Mutations in a minibinder against an Aquirufa thioredoxin family protein

The target is a thioredoxin family protein from Aquirufa.

Target sequence: MKYLLIALLAISLTTTAQDEPAGVRFFEGTFRQAMAKAKKENKGIMFDAYTTWCGPCKVLKSKVFPNPELGAYINEHFVSIGVDMEAGEGPALANMYPLEGYPTVFFLDASGKVKKKVLGLPQGGAKELLAIAKSIK

Starting binder sequence: SLAEVLRQMRRLLAEPDPDPGEMAYYLVEAADVLADEDDEEARELAREYRRRFRERYGERGSPLIYRPPGQ

Computed backbone of the complex, before any changes:
């Protein structure tokens, strides 16, 4: 019965849409593990120093880091790690990387040396942060 | 959308005491949404918004930066 077979195939419409993850991909692990990955892949480190009650940190995460053009560049050239500077290894990192406020985005080489320090939510959003990242030699 | 972002920017510019977090949110939204926009009127509004933002907040109390108490 060819009509029943056609109907069954029409019902199996599945939308397993795979959206490419857009934006910056954050490494899940310790800062030391991020450094090891950066060395292995010949990349720098983008270190997002934040706190959980920081309003502009939330805007950075929701409106800047998801930008696809920024993510494409950052993911190619950097291992990205977000650290709550008031939890886990955050306090120890705050002693090593002093900052005046949040968010602070540090661009580091693979050894952890600071190449650029970006204080606060960039007024120019993702395009400004992208331009800064591209300026790092 | 562009229309919504422009409407919110005009609203916030007209408010005597706008919420600083909202001001920062739409500053960043405008930068993203207007990146590819050719509308000169929209670009002029964004420039005015940025200028008024800088006039209002300056270095101290900027909603672009959170400083924990005791800093």

All structures and binding effects described here are predicted by computation, and none is measured.

Step 1. Binder alanine 24, which sits in helix 2 and grazes target Leu121, is mutated to tryptophan. The result is a far poorer predicted binder, and the starting design remains the baseline. No reliable bound arrangement emerges, possibly because the indole ring needs more room than this site offers.

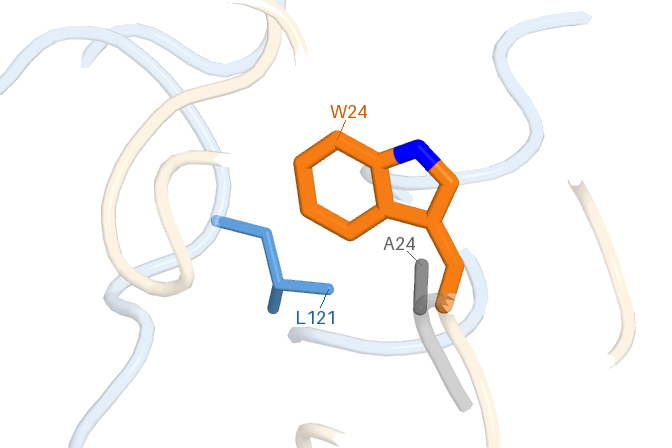
Alanine 24 to tryptophan is overlaid on the earlier pose near target Leu121, with the old side chain gray, the new one orange and the target blue. These views use one predicted model apiece and draw its polar contacts as dashes; some don't hold up in repeat predictions, and the text doesn't count them.

Step 2. Four binder mutations are combined: tyrosine 25 to lysine, glutamate 29 to glutamine, proline 63 to glutamine and arginine 67 to histidine. Tyr25 rests against target Val59 and Lys63 and hydrogen-bonds to that lysine, which also forms a salt bridge with Glu29. The other two, both loop residues, touch the target lightly. The set is computed to be strongly unfavorable and is dropped. Its pose is uncertain, though the new lysine may repel target Lys63.

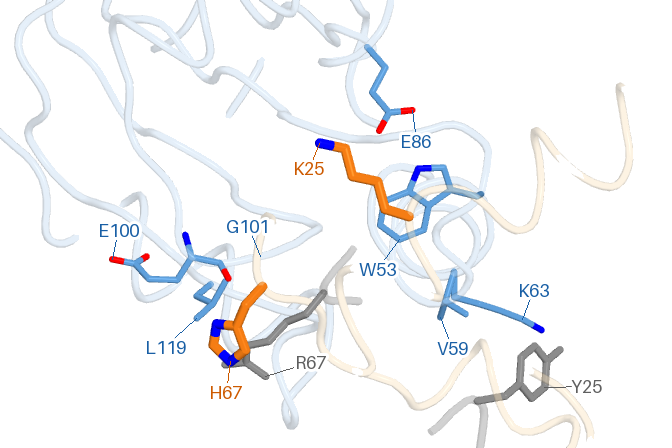
Arginine 67 to histidine and tyrosine 25 to lysine are shown with target residues including Val59, Lys63 and Glu100.

Step 3. Helix 2 of the binder takes valine 28 to alanine and alanine 35 to leucine. Val28 lies against target Leu121, while Ala35 just reaches target Lys127. The pair is predicted to be harmful and is not kept. The binder cannot be placed reliably; lost hydrophobic contact at position 28 is one possible cause.

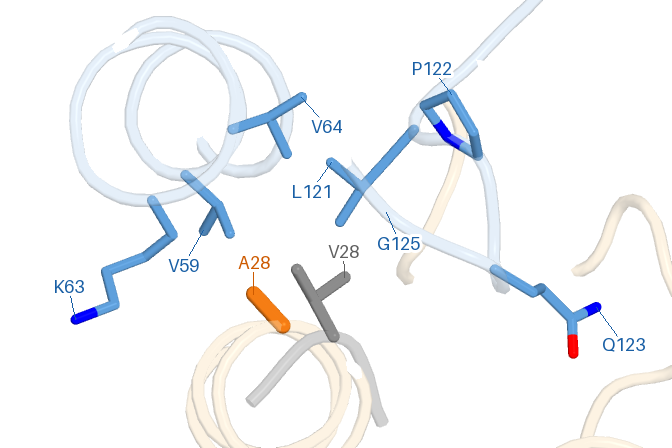
Valine 28 to alanine is shown among target residues including Val59, Val64 and Leu121.

Step 4. The binder mutations are glutamate 29 to aspartate and leucine 64 to phenylalanine. Glu29 pairs with target Lys63, and Leu64 contacts target Leu121 and Gln123, sharing a backbone hydrogen bond with the former. This is a poorer predicted binder, so the baseline stands. With no dependable pose, the effects of the shorter acid and the larger ring cannot be separated.

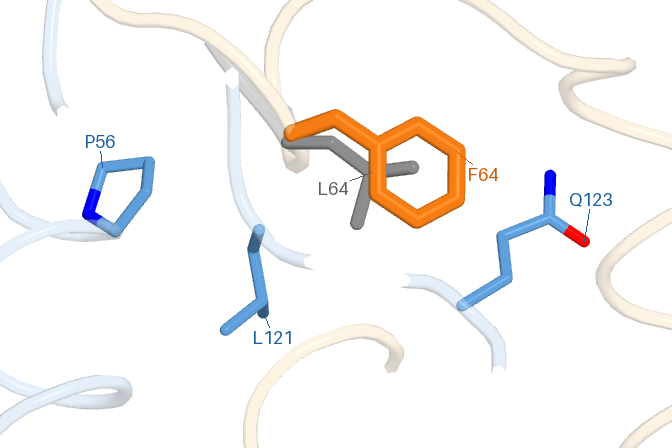
Leucine 64 to phenylalanine is shown with target Pro56, Leu121 and Gln123.

Step 5. The same binder loop residue, against target Leu121 and Gln123, changes alone: leucine 64 to isoleucine. The mutation is predicted to be very harmful and is discarded. The complex is poorly defined. Since size and hydrophobicity are conserved, branching next to the backbone may be what spoils the fit.

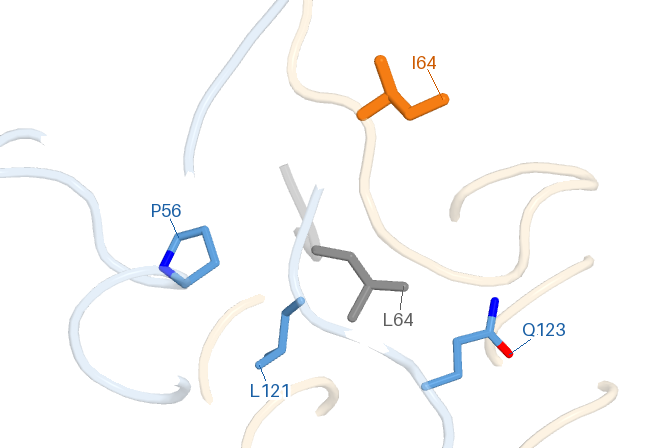
Leucine 64 to isoleucine is overlaid on the earlier pose beside target Pro56, Leu121 and Gln123.

Step 6. Binder glutamate 29, the salt-bridge partner of target Lys63, is mutated to alanine. The variant is a better predicted binder and becomes the baseline. Ala29 makes no persistent contact and binder Tyr25 loses its hydrogen bond to the lysine, but binder Val28 now meets target Lys63 and Val64. Closer nonpolar packing may outweigh polar bonds that must compete with water.

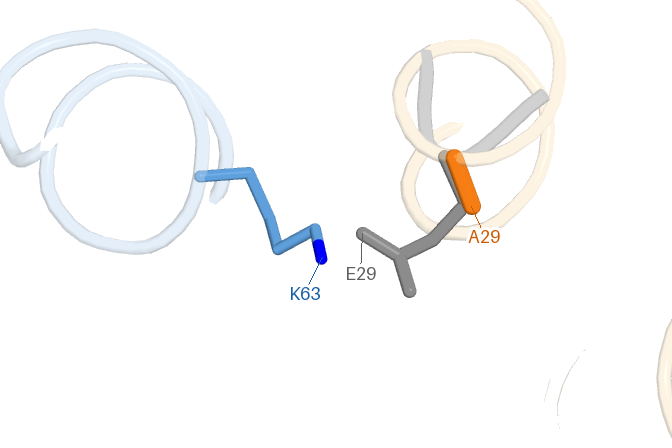
Glutamate 29 to alanine is shown beside target Lys63.

Step 7. The binder receives tyrosine 25 to valine, alanine 31 to glycine, leucine 64 to tyrosine and proline 68 to tryptophan. On the target, the first contacts Lys63, the second Gly124, the third Leu121 and Gln123, and the fourth Tyr102. Computed to be highly unfavorable, the combination is dropped. No clear pose results, perhaps because the helix and loop contacts are disturbed together.

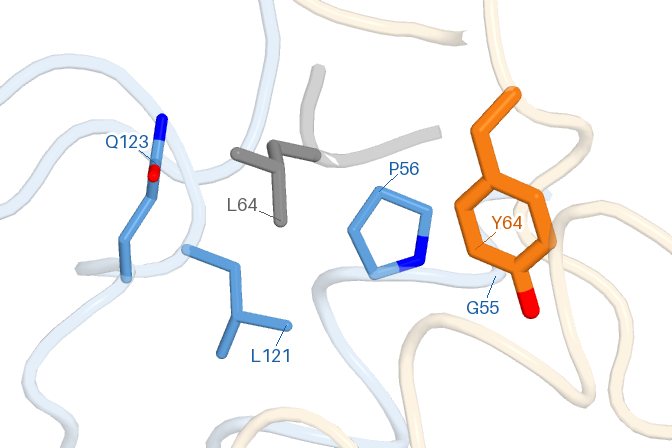
Leucine 64 to tyrosine is overlaid on the earlier pose with target Gly55, Pro56, Leu121 and Gln123.

Step 8. Alanine 14 to glutamate is paired with leucine 27 to valine. Binder Ala14, in helix 1, has no lasting target contact, whereas Leu27 leans on target Gln123. The pair is predicted to be helpful and joins the baseline. Glu14 stays off the interface and Val27 keeps the Gln123 contact. Binder Tyr25 regains packing against target Val59, while binder Val28 loses target Val64. The smaller valine may let helix 2 settle differently, but neither mutation is tested alone.

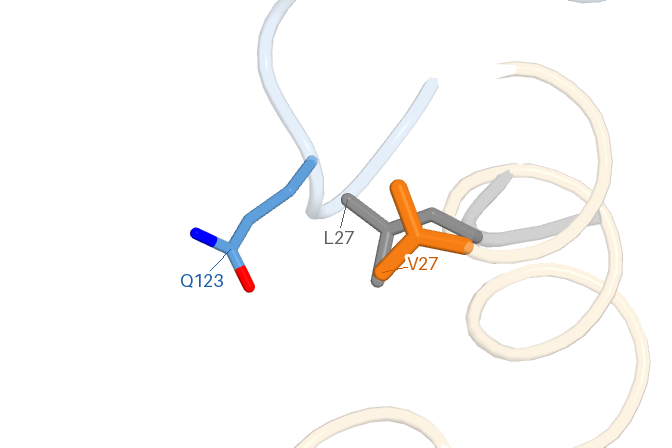
Leucine 27 to valine is shown beside target Gln123.

Step 9. The binder mutations are aspartate 32 to leucine and proline 68 to glycine. In this baseline, Asp32 forms a salt bridge with target Lys63, and Pro68 rests on target Tyr102. A much poorer predicted binder results and is set aside. Leu32 only brushes target Lys63 and Asn67, and Gly68 holds no contact. The lost charge pair, a looser loop or both could be responsible.

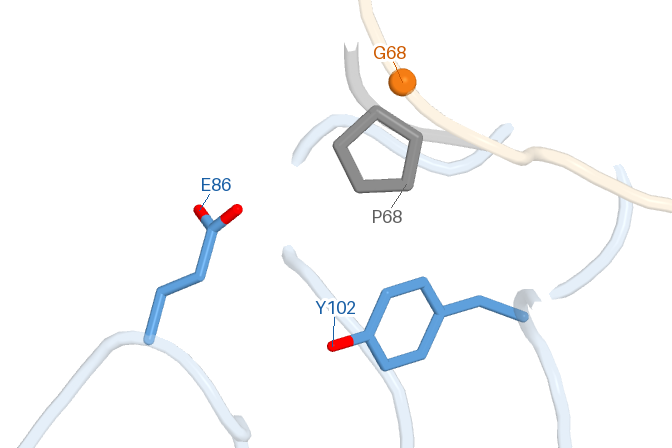
Proline 68 to glycine is shown with target Glu86 and Tyr102.

Step 10. Binder tyrosine 66 is mutated to leucine. The tyrosine lies against target Cys54, Pro56 and Tyr102, with a backbone hydrogen bond to Tyr102. The change is computed to be unfavorable and is not retained. Leu66 preserves that bond and contacts target Trp53 and Cys54, but no longer packs against Pro56 or Tyr102. A flat ring probably covers this patch better.

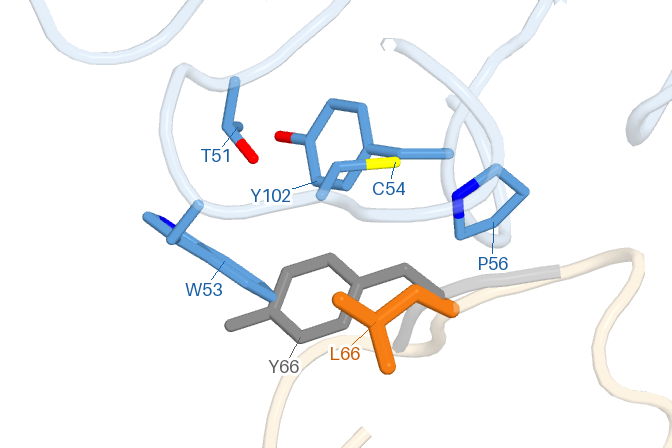
Tyrosine 66 to leucine is shown with target Trp53, Cys54, Pro56 and Tyr102.

Step 11. Binder valine 27, adjoining target Gln123, is mutated to tyrosine. This is predicted to be severely harmful, so valine stays. The variant has no trustworthy pose. A site that accepts leucine and valine may be too tight for a long, rigid aromatic group.

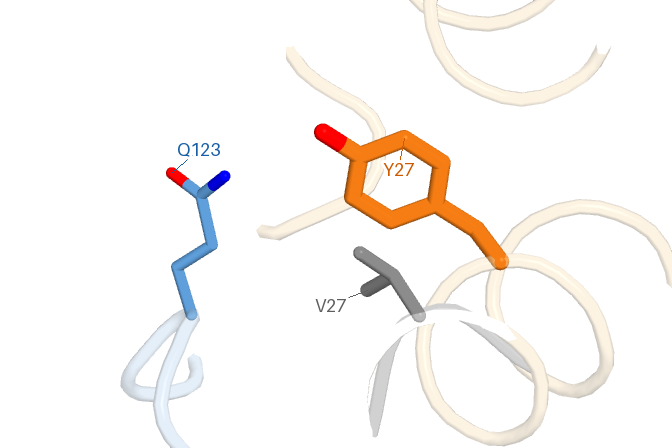
Valine 27 to tyrosine is shown beside target Gln123.

Step 12. The binder takes tyrosine 25 to asparagine, valine 27 to glutamine, arginine 50 to leucine and isoleucine 65 to proline. Tyr25 contacts target Val59 and Lys63, Val27 target Gln123, and Ile65 target Gly101 and Leu119; Arg50, in helix 3, skims target Gln123 and Gly124. The set is computed to be very unfavorable and is dropped. Its placement is unresolved. Lost nonpolar surface and a proline-constrained loop are both plausible causes.

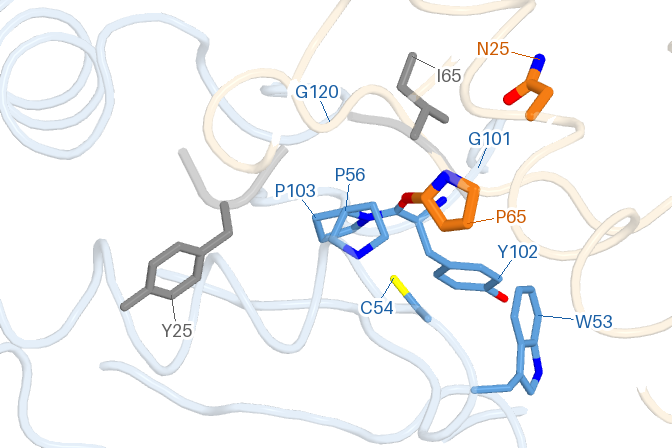
Isoleucine 65 to proline and tyrosine 25 to asparagine are shown with target residues including Pro56, Gly101 and Tyr102.

Step 13. The binder mutations are tyrosine 25 to methionine, alanine 31 to serine, arginine 54 to glutamine and tyrosine 66 to arginine. The two tyrosines cover the target patches around Val59 and Pro56, Ala31 meets target Gly124, and Arg54 grazes target Gln123. The variant is a far poorer predicted binder, leaving the baseline unchanged. It cannot be positioned with confidence, which may reflect the removal of both aromatic rings.

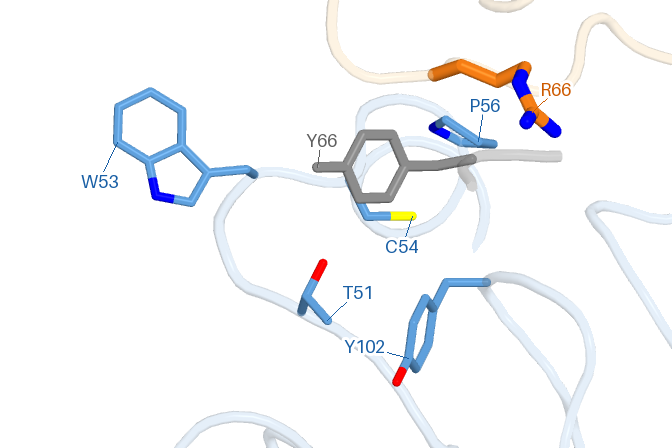
Tyrosine 66 to arginine is overlaid on the earlier pose with target Trp53, Cys54, Pro56 and Tyr102.

Step 14. Tyrosine 25 to phenylalanine, valine 27 to tyrosine, valine 28 to tyrosine and proline 63 to phenylalanine enter the binder together. The three helix residues span target Val59, Lys63, Leu121 and Gln123, while Pro63 lightly touches target Pro56. The set is predicted to be very harmful and is discarded. No reliable pose is found. Crowding seems likely, and Tyr27 alone already gives a large predicted loss in step 11.

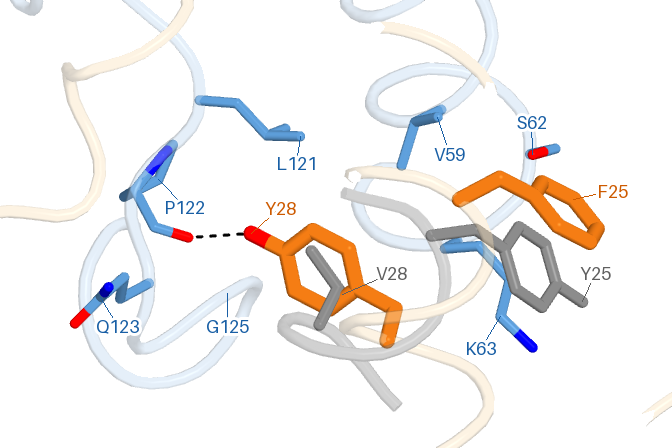
Valine 28 to tyrosine and tyrosine 25 to phenylalanine are shown with target residues including Val59, Lys63 and Leu121.

Step 15. The binder receives alanine 29 to threonine, tyrosine 66 to asparagine, arginine 67 to aspartate and proline 68 to threonine. Tyr66 and Pro68 both lie against target Tyr102; Ala29 grazes target Lys63, and Arg67 target Glu100, Gly101 and Leu119. The outcome is computed to be strongly unfavorable, and the baseline holds. Thr29 hydrogen-bonds to target Lys63, but Asn66 merely brushes target Trp53, Asp67 and Thr68 lose contact, and binder Leu64 no longer packs against target Gln123. The loop appears to disengage, which the new bond does not seem to offset.

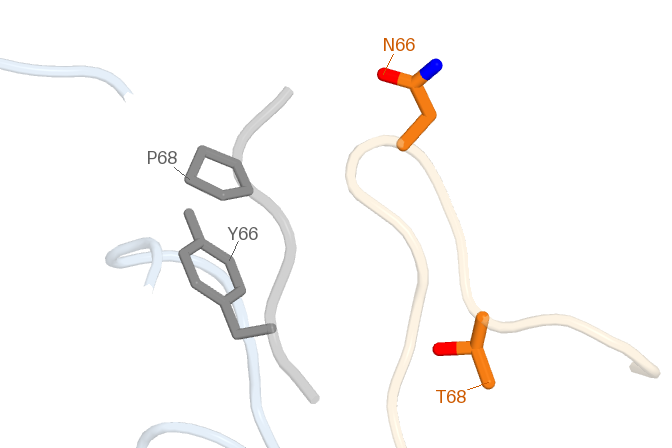
Tyrosine 66 to asparagine and proline 68 to threonine are shown with the old binder overlaid on the new pose and no target residue near enough to draw.

Step 16. Binder arginine 67, in marginal contact with target Glu100, Gly101 and Leu119, is mutated to tyrosine. This gives a much poorer predicted binder, so arginine is retained. Tyr67 settles against Glu100, while binder Tyr66 loses its packing with target Pro56. The ring may shift the loop, and positive charge near Glu100 may matter even without close contact.

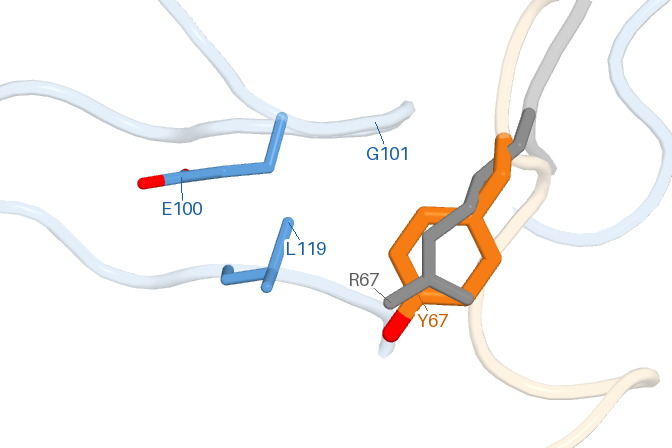
Arginine 67 to tyrosine is shown with target Glu100, Gly101 and Leu119.

Step 17. The binder mutations are leucine 6 to valine in helix 1, glycine 21 to aspartate in helix 2, and glutamate 44 to arginine and tyrosine 49 to phenylalanine in helix 3. None of the old residues consistently touches the target. The set is computed to be favorable and is carried into the baseline. Only Asp21 reaches the target, grazing Gly55, Pro56 and Val59. The contacts do not explain the gain, and no single mutation can be credited.

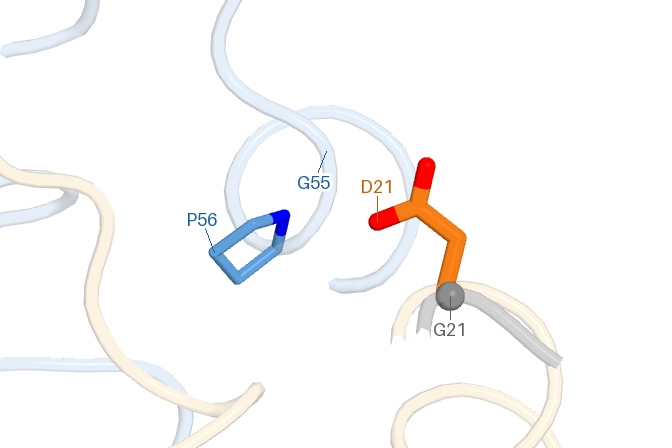
Glycine 21 to aspartate is shown with target Gly55 and Pro56.

Step 18. Binder helix 3 takes arginine 50 to leucine and phenylalanine 53 to methionine. Both old residues skim target Gln123, and Arg50 also target Gly124. The pair is predicted to be highly harmful and is dropped. Met53 packs against Gln123, while Leu50 just reaches it. Binder Val28 gains target Val64 as binder Tyr25 loses target Val59, reversing the exchange in step 8 and suggesting that helix 3 influences how helix 2 sits.

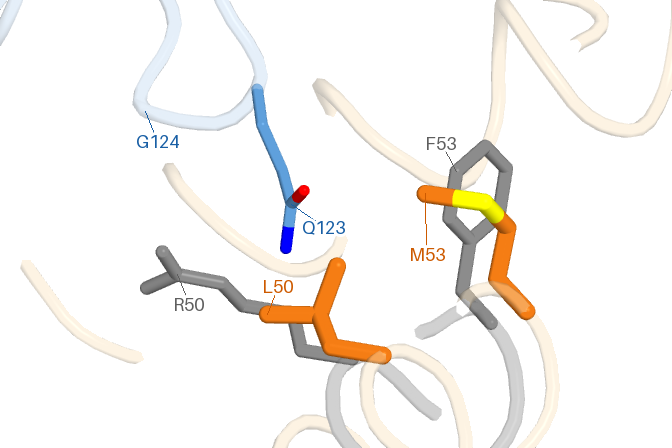
Arginine 50 to leucine and phenylalanine 53 to methionine are shown with target Gln123 and Gly124.

Step 19. The binder mutations are alanine 24 to leucine, arginine 54 to alanine, tyrosine 66 to phenylalanine and glutamine 71 to asparagine. Ala24 grazes target Val59 and Leu121, Arg54 grazes target Gln123, Tyr66 covers target Cys54, Pro56 and Tyr102, and Gln71 has no regular partner. This far poorer predicted binder is not kept. Leu24 packs against target Pro56, Val59 and Leu121, and binder Arg50 hydrogen-bonds to the target's Gln123 backbone. However, binder Tyr25 loses target Val59, and Phe66 loses packing with Tyr102 despite keeping the backbone bond. Leu24 may displace Tyr25, or the missing hydroxyl at position 66 may matter.

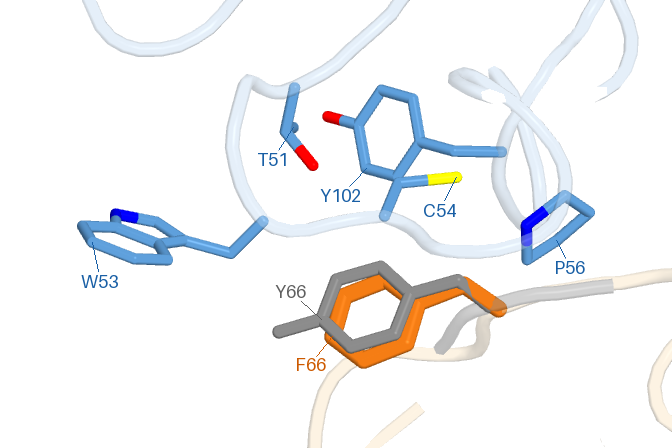
Tyrosine 66 to phenylalanine is shown with target Trp53, Cys54, Pro56 and Tyr102.

The best design is the baseline from step 17, a far better predicted binder than the start, with a confidently modelled interface. It carries leucine 6 to valine, alanine 14 to glutamate, glycine 21 to aspartate, leucine 27 to valine, glutamate 29 to alanine, glutamate 44 to arginine and tyrosine 49 to phenylalanine.

Final binder sequence: SLAEVVRQMRRLLEEPDPDPDEMAYYVVAAADVLADEDDEEARRLAREFRRRFRERYGERGSPLIYRPPGQ

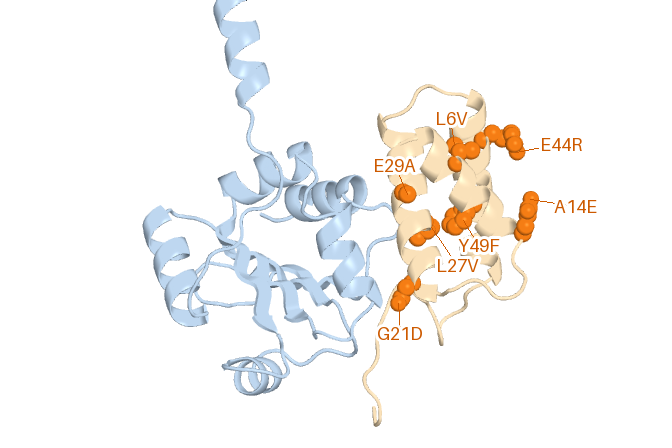
The final complex is shown with the target pale blue, the binder pale orange and side chains that differ from the start as orange spheres.

Against this target, the predictions favor an interface carried by helix 2 and the C-terminal loop. On the helix, they favor tyrosine at 25 against target Val59 and Lys63, compact aliphatic residues at 27 and 28 against target Gln123 and Leu121, and alanine over glutamate at 29. Small residues at 24 and 31 and an aspartate at 32, paired with target Lys63, complete this face, although positions 25, 28, 31 and 32 are tested only in combinations.

In the loop, the predictions favor keeping the backbone hydrogen bonds to target Leu121 and Tyr102, with leucine at 64, tyrosine at 66 and arginine at 67. Binder Ile65 and Pro68 add nonpolar packing, though neither is tested alone. The predictions disfavor bulky rings at 24 or 27, isoleucine at 64 and small polar replacements across 66 to 68. New contacts that come at the expense of Tyr25 or Tyr66 packing also tend to accompany poorer predicted binding.